# Shaping a nanobody against a DUF5629 domain-containing protein

The starting design is a nanobody that rests its three binding loops (CDRs) and part of its framework against a DUF5629 domain-containing protein from Gammaproteobacteria.

Starting design: QLQLVESGGGLVQPGGSLRLSCEASGFILSIELDGWYRQAPGKQRELVAFINRRGGAYYADSVKGRFTISRDNAKNTVYLQMNSLRPEDTAIYYCAARTKEDGLYNNYWGKGTPVTVSS

Target: MSSETPLLIDELETADMLIIDDLHAWQFALNEALLDDADAAAEANQPFASEDILLTIDLVDGRTRRQWQFSYNQIMEAQRQPDGESWLLEGPHRLRCLSAIGGEDEDE

Backbone model:
């Protein structure tokens, strides 16, 4: 059974944390209104593109604050790397998504 | 307005144990993710562990098998049980929480609790 080809945008929606350029980024934000627009276009079988910022990543490293921002188009153009876990973005930047494992109480 | 207060740090001998606590107060209902970071002198702040709303956990390789993160929702408290402590675990440990409100994430940090592992 072949699996579906993953998209970075789908991994971002379920990630708990991001690693950007080998740095663990505690905080990131997705522009959910933009995601809603993209979903609406997909439901209508219409193409969707945008240069609006979809992903903002914030990192505080001691006294230094670093921020990365990527547009919807940049996220959709991300190239999955041969390791099957990371993505290459314009910049260049390397991005991985981390998700917690286990712990869900199915009976909750 | 969310506040995070760490406690439980201190001086301990190699091989010893400590349990850190992080009590959350204020606007706690939107917390999606809780975690611990640490920062040693001259080094970057690094992730130690995080726990999500469903109780799933992630651990940095350097602490896996020795540290356990847990949450007591009745007390709005997150714990980091640290066993088999080593001198390289010496750092200021920071509690962190991430909230999500109307599609926006907000990040909150405690002021830190120092841990020293030395004979």
């Amino acid at each position: 059974m072949s699996s579906e080809t993953p998209l970075l945008i789908d991994e971002l929606e379920t990630a708990d944390m991001l690693i950007i350029d080998d740095l663990h980024a505690w905080q990131f934000a997705l522009n959910e209104a933009l995601l809603d627009d993209a979903d609406a276009a997909a439901e209508a079988n219409q193409p969707f593109a945008s240069e609006d910022i979809l992903l903002t990543i914030d990192l505080v490293d001691g006294r230094t604050r670093r921020q990365w921002q990527f547009s919807y188009n940049q996220i959709m153009e991300a190239q999955r790397q041969p390791d099957g876990e990371s993505w290459l973005l314009e910049g260049p930047h390397r991005l991985r998504c981390l998700s917690a494992i286990g712990g869900e109480d199915e009976d909750e | 307005q969310l506040q995070l207060v760490e406690s439980g740090g201190g001086l301990v001998q190699p091989g010893g144990s400590l349990r850190l606590s992080c009590e959350a107060s204020g606007f706690i209902l939107s917390i999606e993710l809780d975690g611990w970071y640490r920062q040693a002198p001259g080094k970057q702040r690094e992730l130690v562990a995080f726990i999500n709303r469903r109780g799933g956990a992630y651990y940095a390789d350097s602490v896996k098998g020795r540290f356990t993160i847990s949450r007591d929702n009745a007390k709005n408290t997150v714990y980091l049980q640290m066993n088999s402590l080593r001198p390289e675990d010496t750092a200021i440990y920071y509690c962190a929480a991430r909230t999500k409100e109307d599609g926006l994430y907000n990040n909150y940090w405690g002021k830190g609790t120092p841990v020293t592992v030395s004979s």

With each chain numbered sequentially, binder Leu33, Tyr37, Phe50, Ala96, Arg98, Asn107 and Trp109 gather around target Trp26. CDR2 forms backbone hydrogen bonds with target Ile101 and Glu104, while CDR3 reaches target Gln27 and Phe28. All structures and binding effects here are inferred by computation, not observed.

Each step alters the baseline, the best binder so far, beginning with this design.

## Step 1

What do Leu33Val in CDR1 and Gly56Pro in CDR2 do?

Result: They are expected to hurt and are dropped. Leu33 contacts target Asp16 and Trp26, while Gly56 skims target Ala100 to Gly103. The variant cannot be placed reliably, but valine may lack reach and proline may strain the loop.

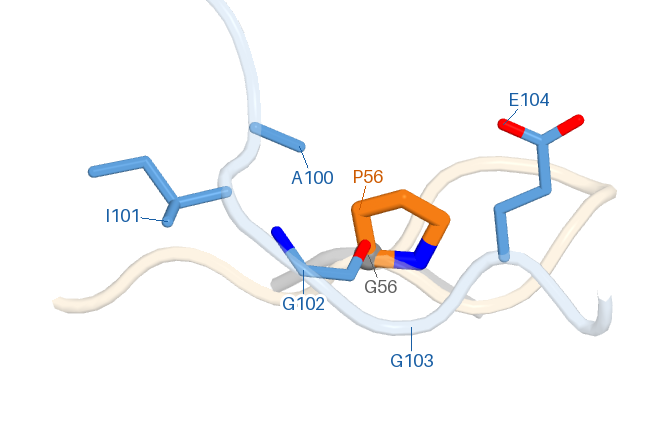
Gly56Pro laid onto the earlier pose by target Ala100 to Glu104, with the old side chain gray, the new orange and the target blue. Here and below, any dashes link polar atoms that lie close in one sampled model; the text follows the consensus of the predictions, so the two can differ.

## Step 2

How do Phe50Trp in CDR2 and Tyr105Leu in CDR3 fare?

Result: A weaker binder is expected, so the baseline stays. Phe50 nestles among target Asp16, Met17, Trp26 and Ala100, and Tyr105 lies against target Phe28. The new pose is uncertain; tryptophan may crowd its site, and leucine gives up an aromatic surface.

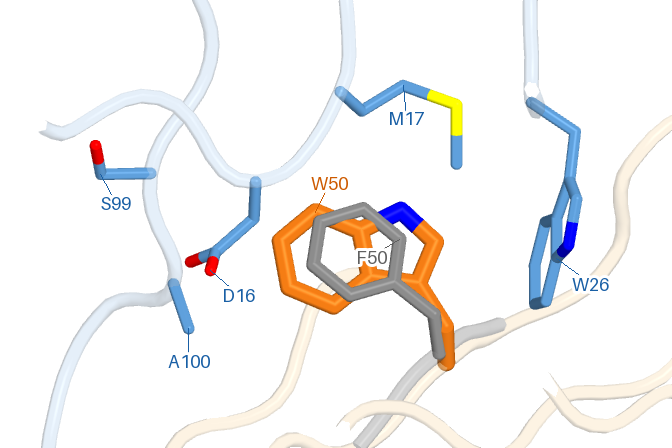
Phe50Trp among target Asp16, Met17, Trp26 and Ala100.

## Step 3

What follows from Ala57Phe in CDR2 and Ala97Leu in CDR3?

Result: Little change is expected, and neither is kept. Phe57 retains the backbone bond to target Ile101 and adds packing there, without evident benefit. Position 97 loses a marginal contact with target Trp26.

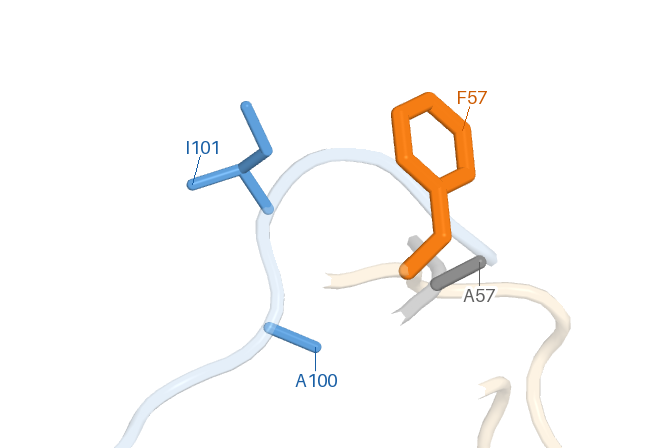
Ala57Phe beside target Ala100 and Ile101.

## Step 4

What happens with Ala96Thr and Tyr105Gln in CDR3?

Result: The pair is expected to be neutral and is set aside. Thr96 still meets target Trp26. Gln105 keeps the backbone bond to target Gln27 and trades packing against target Phe28 for a hydrogen bond to its backbone, perhaps an even exchange.

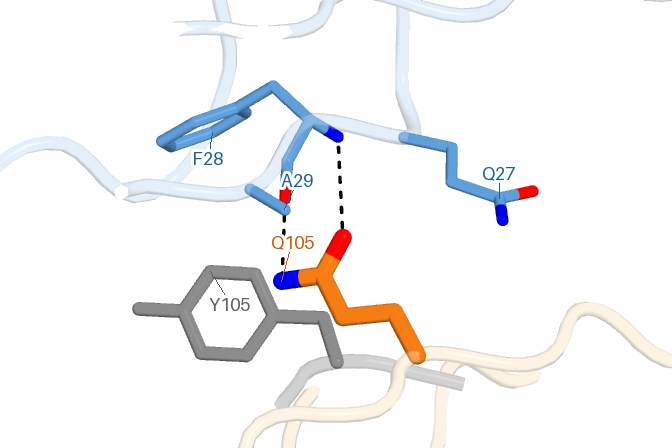
Tyr105Gln beside target Gln27 and Phe28.

## Step 5

How do Arg54Gln and Gly55Tyr in CDR2 affect the design?

Result: Similar binding is expected, leaving the baseline in place. Arg54 pairs backbones with target Glu104, and Gly55 grazes target Gly102 and Gly103. The variant's placement is too uncertain to explain the outcome.

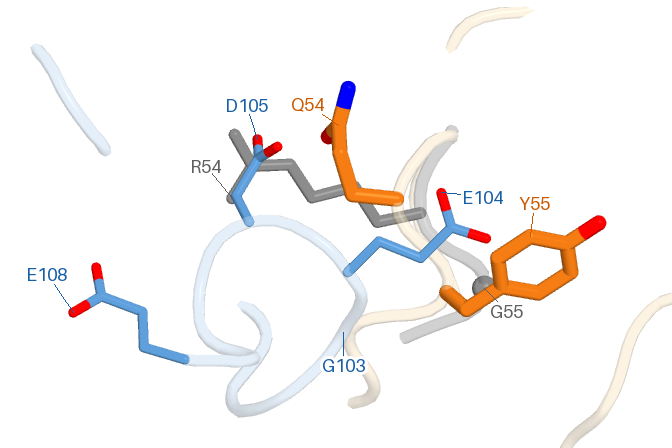
Arg54Gln and Gly55Tyr near target Gly103 to Asp105.

## Step 6

What comes of Tyr58Arg in CDR2 with Arg98Ile and Asn107Ile in CDR3?

Result: The trio is expected to hurt and is discarded. Tyr58 leans on target Leu98, Arg98 hydrogen-bonds to the target Asp16 backbone, and Asn107 to target Trp26. No dependable pose emerges, but isoleucine side chains cannot make those bonds, and arginine may suit a leucine neighbor poorly.

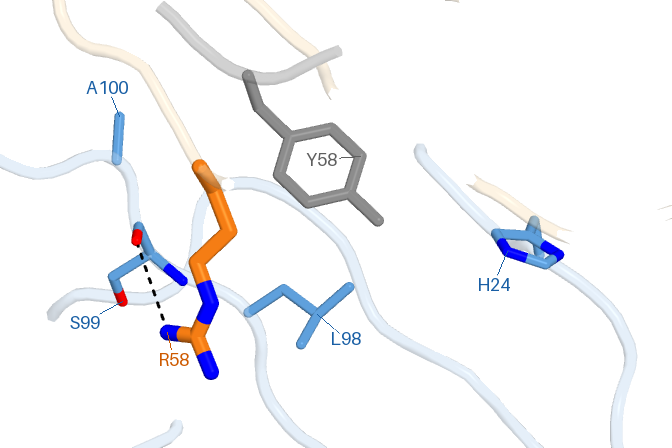
Tyr58Arg near target His24 and Leu98.

## Step 7

What do Ala57Thr and Tyr58Trp do in CDR2?

Result: They are expected to help, and both enter the baseline. Thr57 preserves the backbone bond to target Ile101, and Trp58 stays against target Leu98. The larger ring may cover that leucine better, or threonine may favor an extended backbone; their effects cannot be separated.

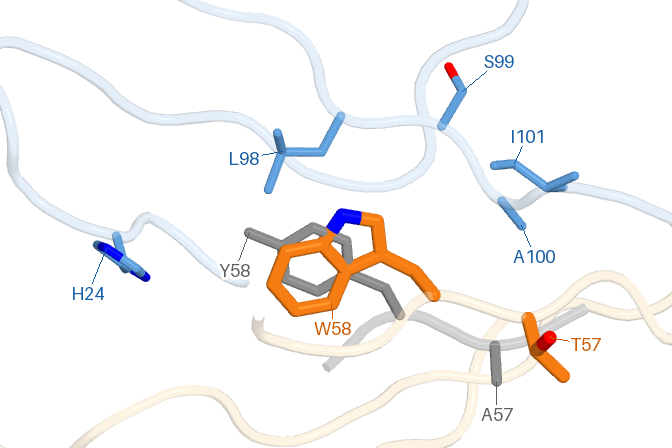
Ala57Thr and Tyr58Trp along target Leu98 to Ile101.

## Step 8

How do Asn52Arg and Arg54Asn in CDR2 fare with Asn107Ile in CDR3?

Result: This variant is expected to be a stronger binder and becomes the baseline. Where Asn52 only brushes target Asp16 and Ala100, Arg52 presses against both and forms a salt bridge with the aspartate. Position 54 exchanges the baseline's salt bridge to target Asp105 for contact with target Gly103 and a backbone bond to target Glu104. Ile107 stays against target Trp26. Any of the three could contribute.

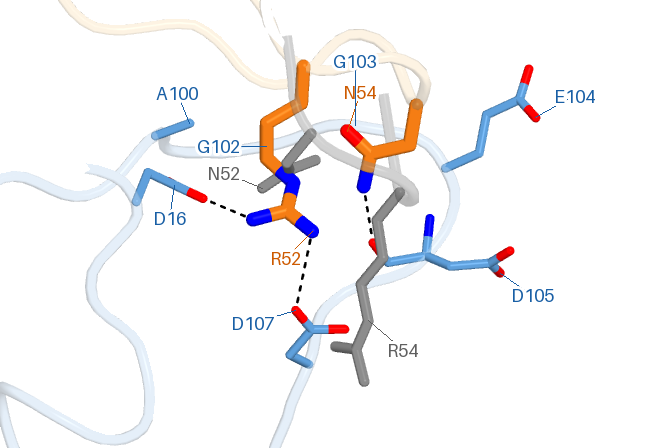
Asn52Arg and Arg54Asn near target Asp16, Ala100 and Gly102 to Asp105.

## Step 9

What is the effect of Arg52Thr, Asn54Gly and Trp58Tyr in CDR2?

Result: Binding is expected to stay about level, so the baseline holds. Thr52 loses the salt bridge to target Asp16, while Gly54 keeps the backbone bond to target Glu104 and Tyr58 still meets target Leu98. The bridge seems dispensable in this combination.

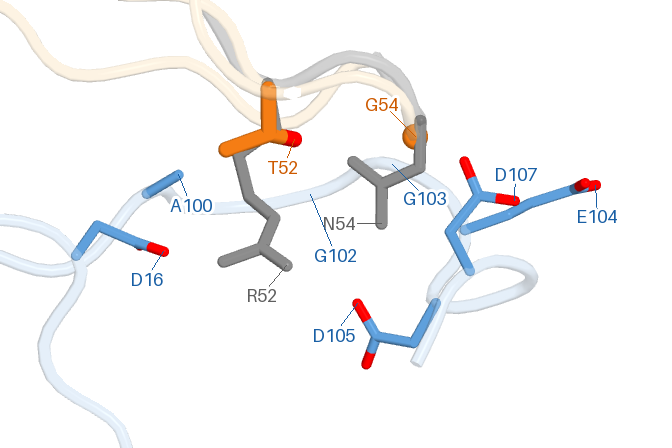
Arg52Thr and Asn54Gly near target Asp16, Ala100 and Glu104.

## Step 10

What about Thr57Ile in CDR2 and Asn106Gln in CDR3?

Result: They are expected neither to help nor to hurt, and are not retained. Position 106 remains at the fringe of target Gln27. Ile57 keeps the bond to target Ile101, as suits an interaction between backbones.

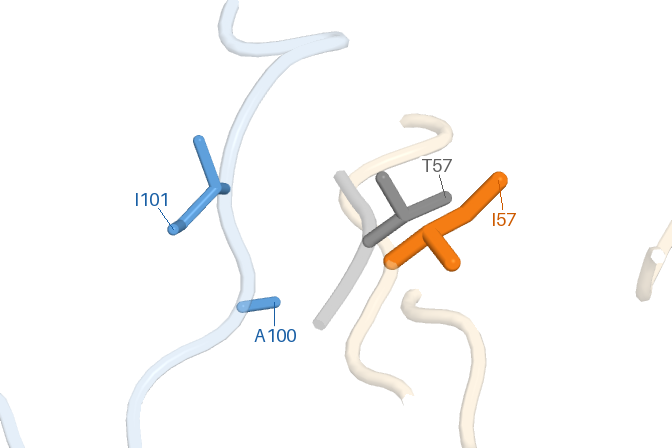
Thr57Ile beside target Ala100 and Ile101.

## Step 11

How does the design respond to Phe50Leu and Trp58Arg in CDR2?

Result: A much weaker binder is expected, and both are dropped. In the baseline, both rings touch target Leu98, with Phe50 also reaching target Asp16, Met17, Ser99 and Ala100. Lost aromatic packing is a plausible cause, though the variant's pose is unresolved.

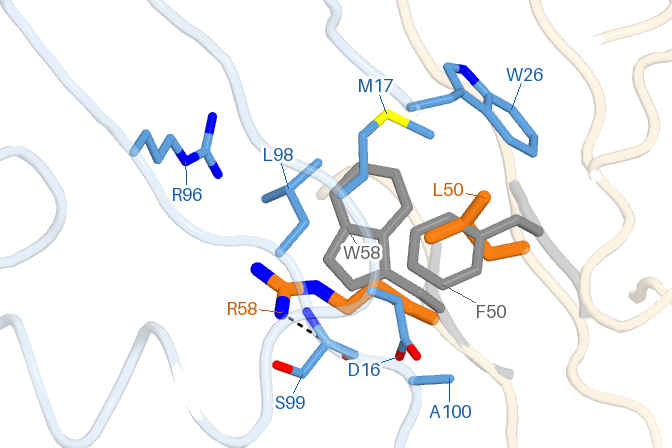
Phe50Leu and Trp58Arg near target Asp16, Met17 and Leu98.

## Step 12

What do Leu33Asn, Gly56Pro and Asn106Asp, one in each CDR, do together?

Result: They are expected to hurt greatly, and none is kept. Leu33 rests against target Asp16, while the other two positions scarcely reach the target. Without a trustworthy pose, lost nonpolar contact, loop strain and added negative charge near an acidic target all remain possibilities.

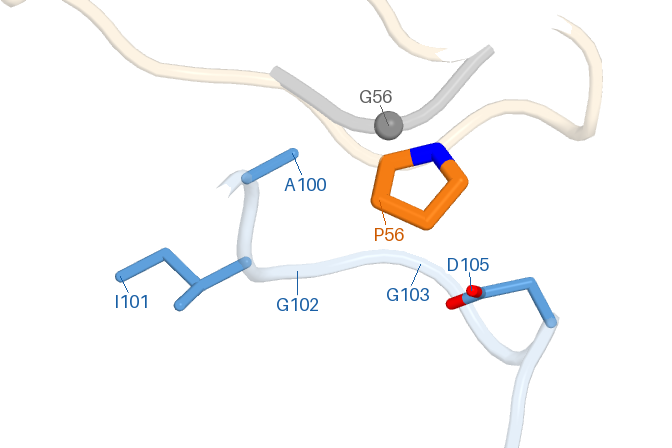
Gly56Pro beside target Ala100 to Gly103.

## Step 13

What follows from Asp34Thr in CDR1 and Ala96Ile in CDR3?

Result: A much stronger binder is expected, and it becomes the baseline. Ile96 offers target Trp26 a larger nonpolar side chain, while position 34 loses its faint contact with that ring. Binder Leu47 shifts from target His24 to Trp26, and binder Tyr37 and Arg52 gain hydrogen bonds to target His24 and the target Thr14 backbone, respectively. Fuller packing around the tryptophan, removal of a nearby charge, or both may be responsible.

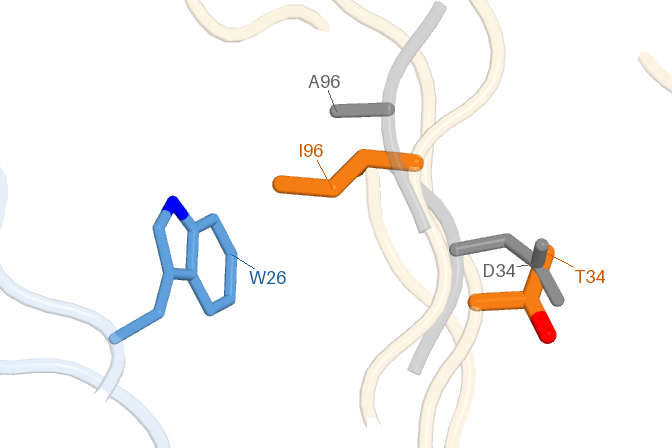
Asp34Thr and Ala96Ile beside target Trp26.

## Step 14

How do Arg52Leu and Gly56Ile in CDR2 fare?

Result: The pair is expected to hurt badly and is discarded. Leucine cannot reproduce arginine's salt bridge to target Asp16 or its hydrogen bond to target Thr14, and isoleucine may distort the loop beside target Ala100 to Gly103. No reliable pose is available to check either idea.

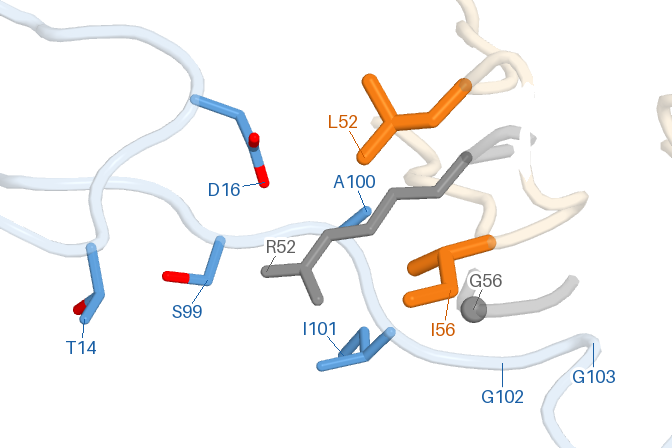
Arg52Leu and Gly56Ile near target Thr14, Asp16 and Ser99 to Gly103.

## Step 15

What happens with Phe50Tyr, Arg52Leu and Trp58Phe in CDR2?

Result: This is expected to be a far weaker binder, so the baseline stands. The pose shifts: Tyr50 hydrogen-bonds to target His24, Phe58 leaves target Leu98 for that histidine, and Leu52 lacks the salt bridge to target Asp16. Binder Tyr37 loses target His24 and binder Leu47 loses target Trp26, so the new contacts apparently fail to repay the disruption.

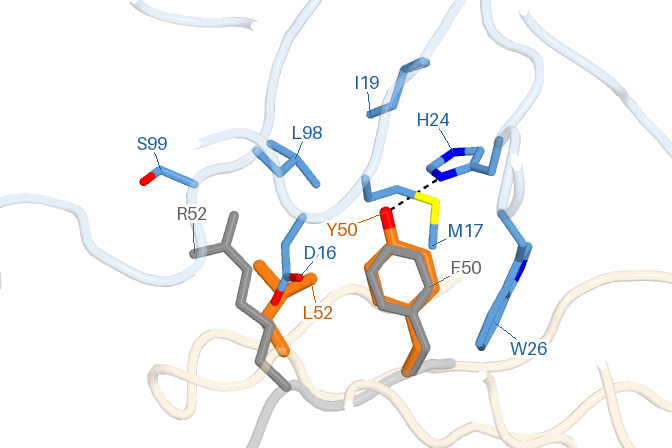
Phe50Tyr and Arg52Leu near target Asp16, His24, Trp26 and Leu98, with the old binder laid onto the new pose.

## Step 16

What comes of Asn54Asp in CDR2 and Ile96Val in CDR3?

Result: They are expected to hurt and are left out. Asp54 keeps the backbone bond to target Glu104 but loses contact with target Gly103. Val96 still touches target Trp26, though binder Leu47 no longer does, and binder Arg52 loses its bond to target Thr14. Valine may underfill the site, or the target's acidic tail may repel aspartate.

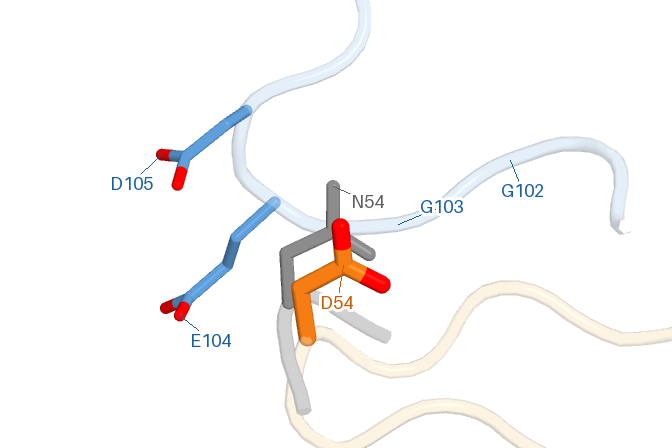
Asn54Asp beside target Gly102 to Asp105.

## Step 17

What is the effect of Tyr105Asp and Ile107Trp in CDR3?

Result: Much weaker binding is expected, and the baseline remains. Asp105 loses the backbone bond to target Gln27 and hardly reaches target Phe28. Trp107 keeps target Trp26 and Gln27 and adds Met17, but binder Leu33 loses target Trp26 and binder Tyr37 loses target His24. The bulkier ring may unsettle its neighbors.

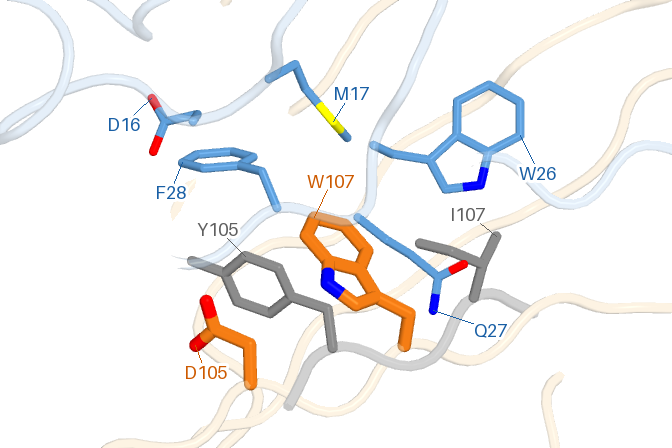
Tyr105Asp and Ile107Trp near target Met17 and Trp26 to Phe28.

## Step 18

How do Gly55His and Gly56Ile in CDR2 affect the design?

Result: They are expected to hurt severely and are not adopted. His55 loses glycine's slight contact with target Gly103, while Ile56 gains packing against target Ala100 and Ile101. Binder Arg52 and Asn54 lose their hydrogen bonds to target Thr14 and Glu104, suggesting that the loop relies on glycine's backbone freedom.

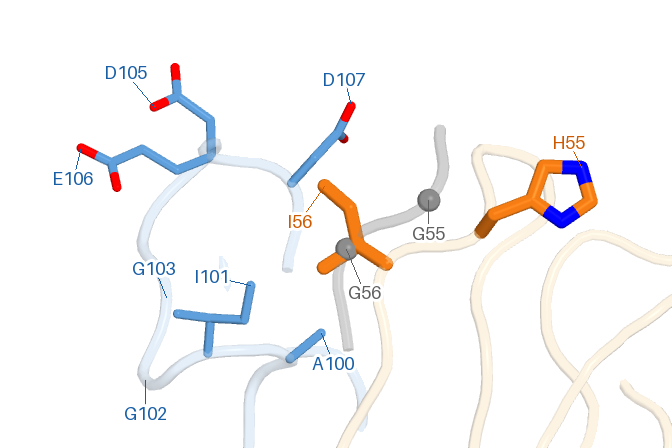
Gly55His and Gly56Ile along target Ala100 to Gly103.

## The final design

The best design comes from step 13 and is expected to be a much stronger binder than the start, with a confidently predicted interface. It carries Asp34Thr, Asn52Arg, Arg54Asn, Ala57Thr, Tyr58Trp, Ala96Ile and Asn107Ile.

Final sequence: QLQLVESGGGLVQPGGSLRLSCEASGFILSIELTGWYRQAPGKQRELVAFIRRNGGTWYADSVKGRFTISRDNAKNTVYLQMNSLRPEDTAIYYCIARTKEDGLYNIYWGKGTPVTVSS

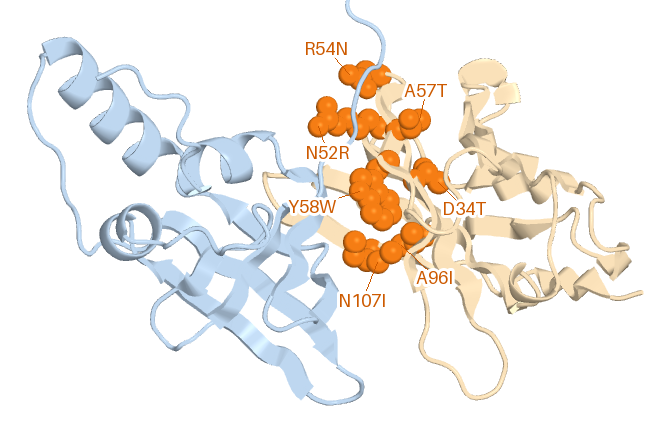
The final complex, with the target pale blue, the binder pale orange and side chains that differ from the start as orange spheres.

## What this target wants

The predictions favor a snug, largely nonpolar enclosure for target Trp26, built from binder Leu33, Tyr37, Leu47, Phe50, Ile96, Arg98 and Ile107, with uncharged Thr34 nearby. Binder Tyr105 holds target Gln27 and Phe28, where glutamine also appears tolerated.

In CDR2, they favor tryptophan or tyrosine at 58 against target Leu98, glycine at 56, and backbone bonds from 54 and 57, which accept several side chains. Binder Arg52 complements target Asp16, although one threonine variant does about as well.

Because substitutions come in groups, individual blame is tentative. The predictions disfavor binder variants that replace Phe50 or Gly56, shorten Leu33 or Ile96, put leucine at 52 or 105, arginine at 58 or tryptophan at 107, or bring aspartate to 54, 105 or 106 against this acidic target.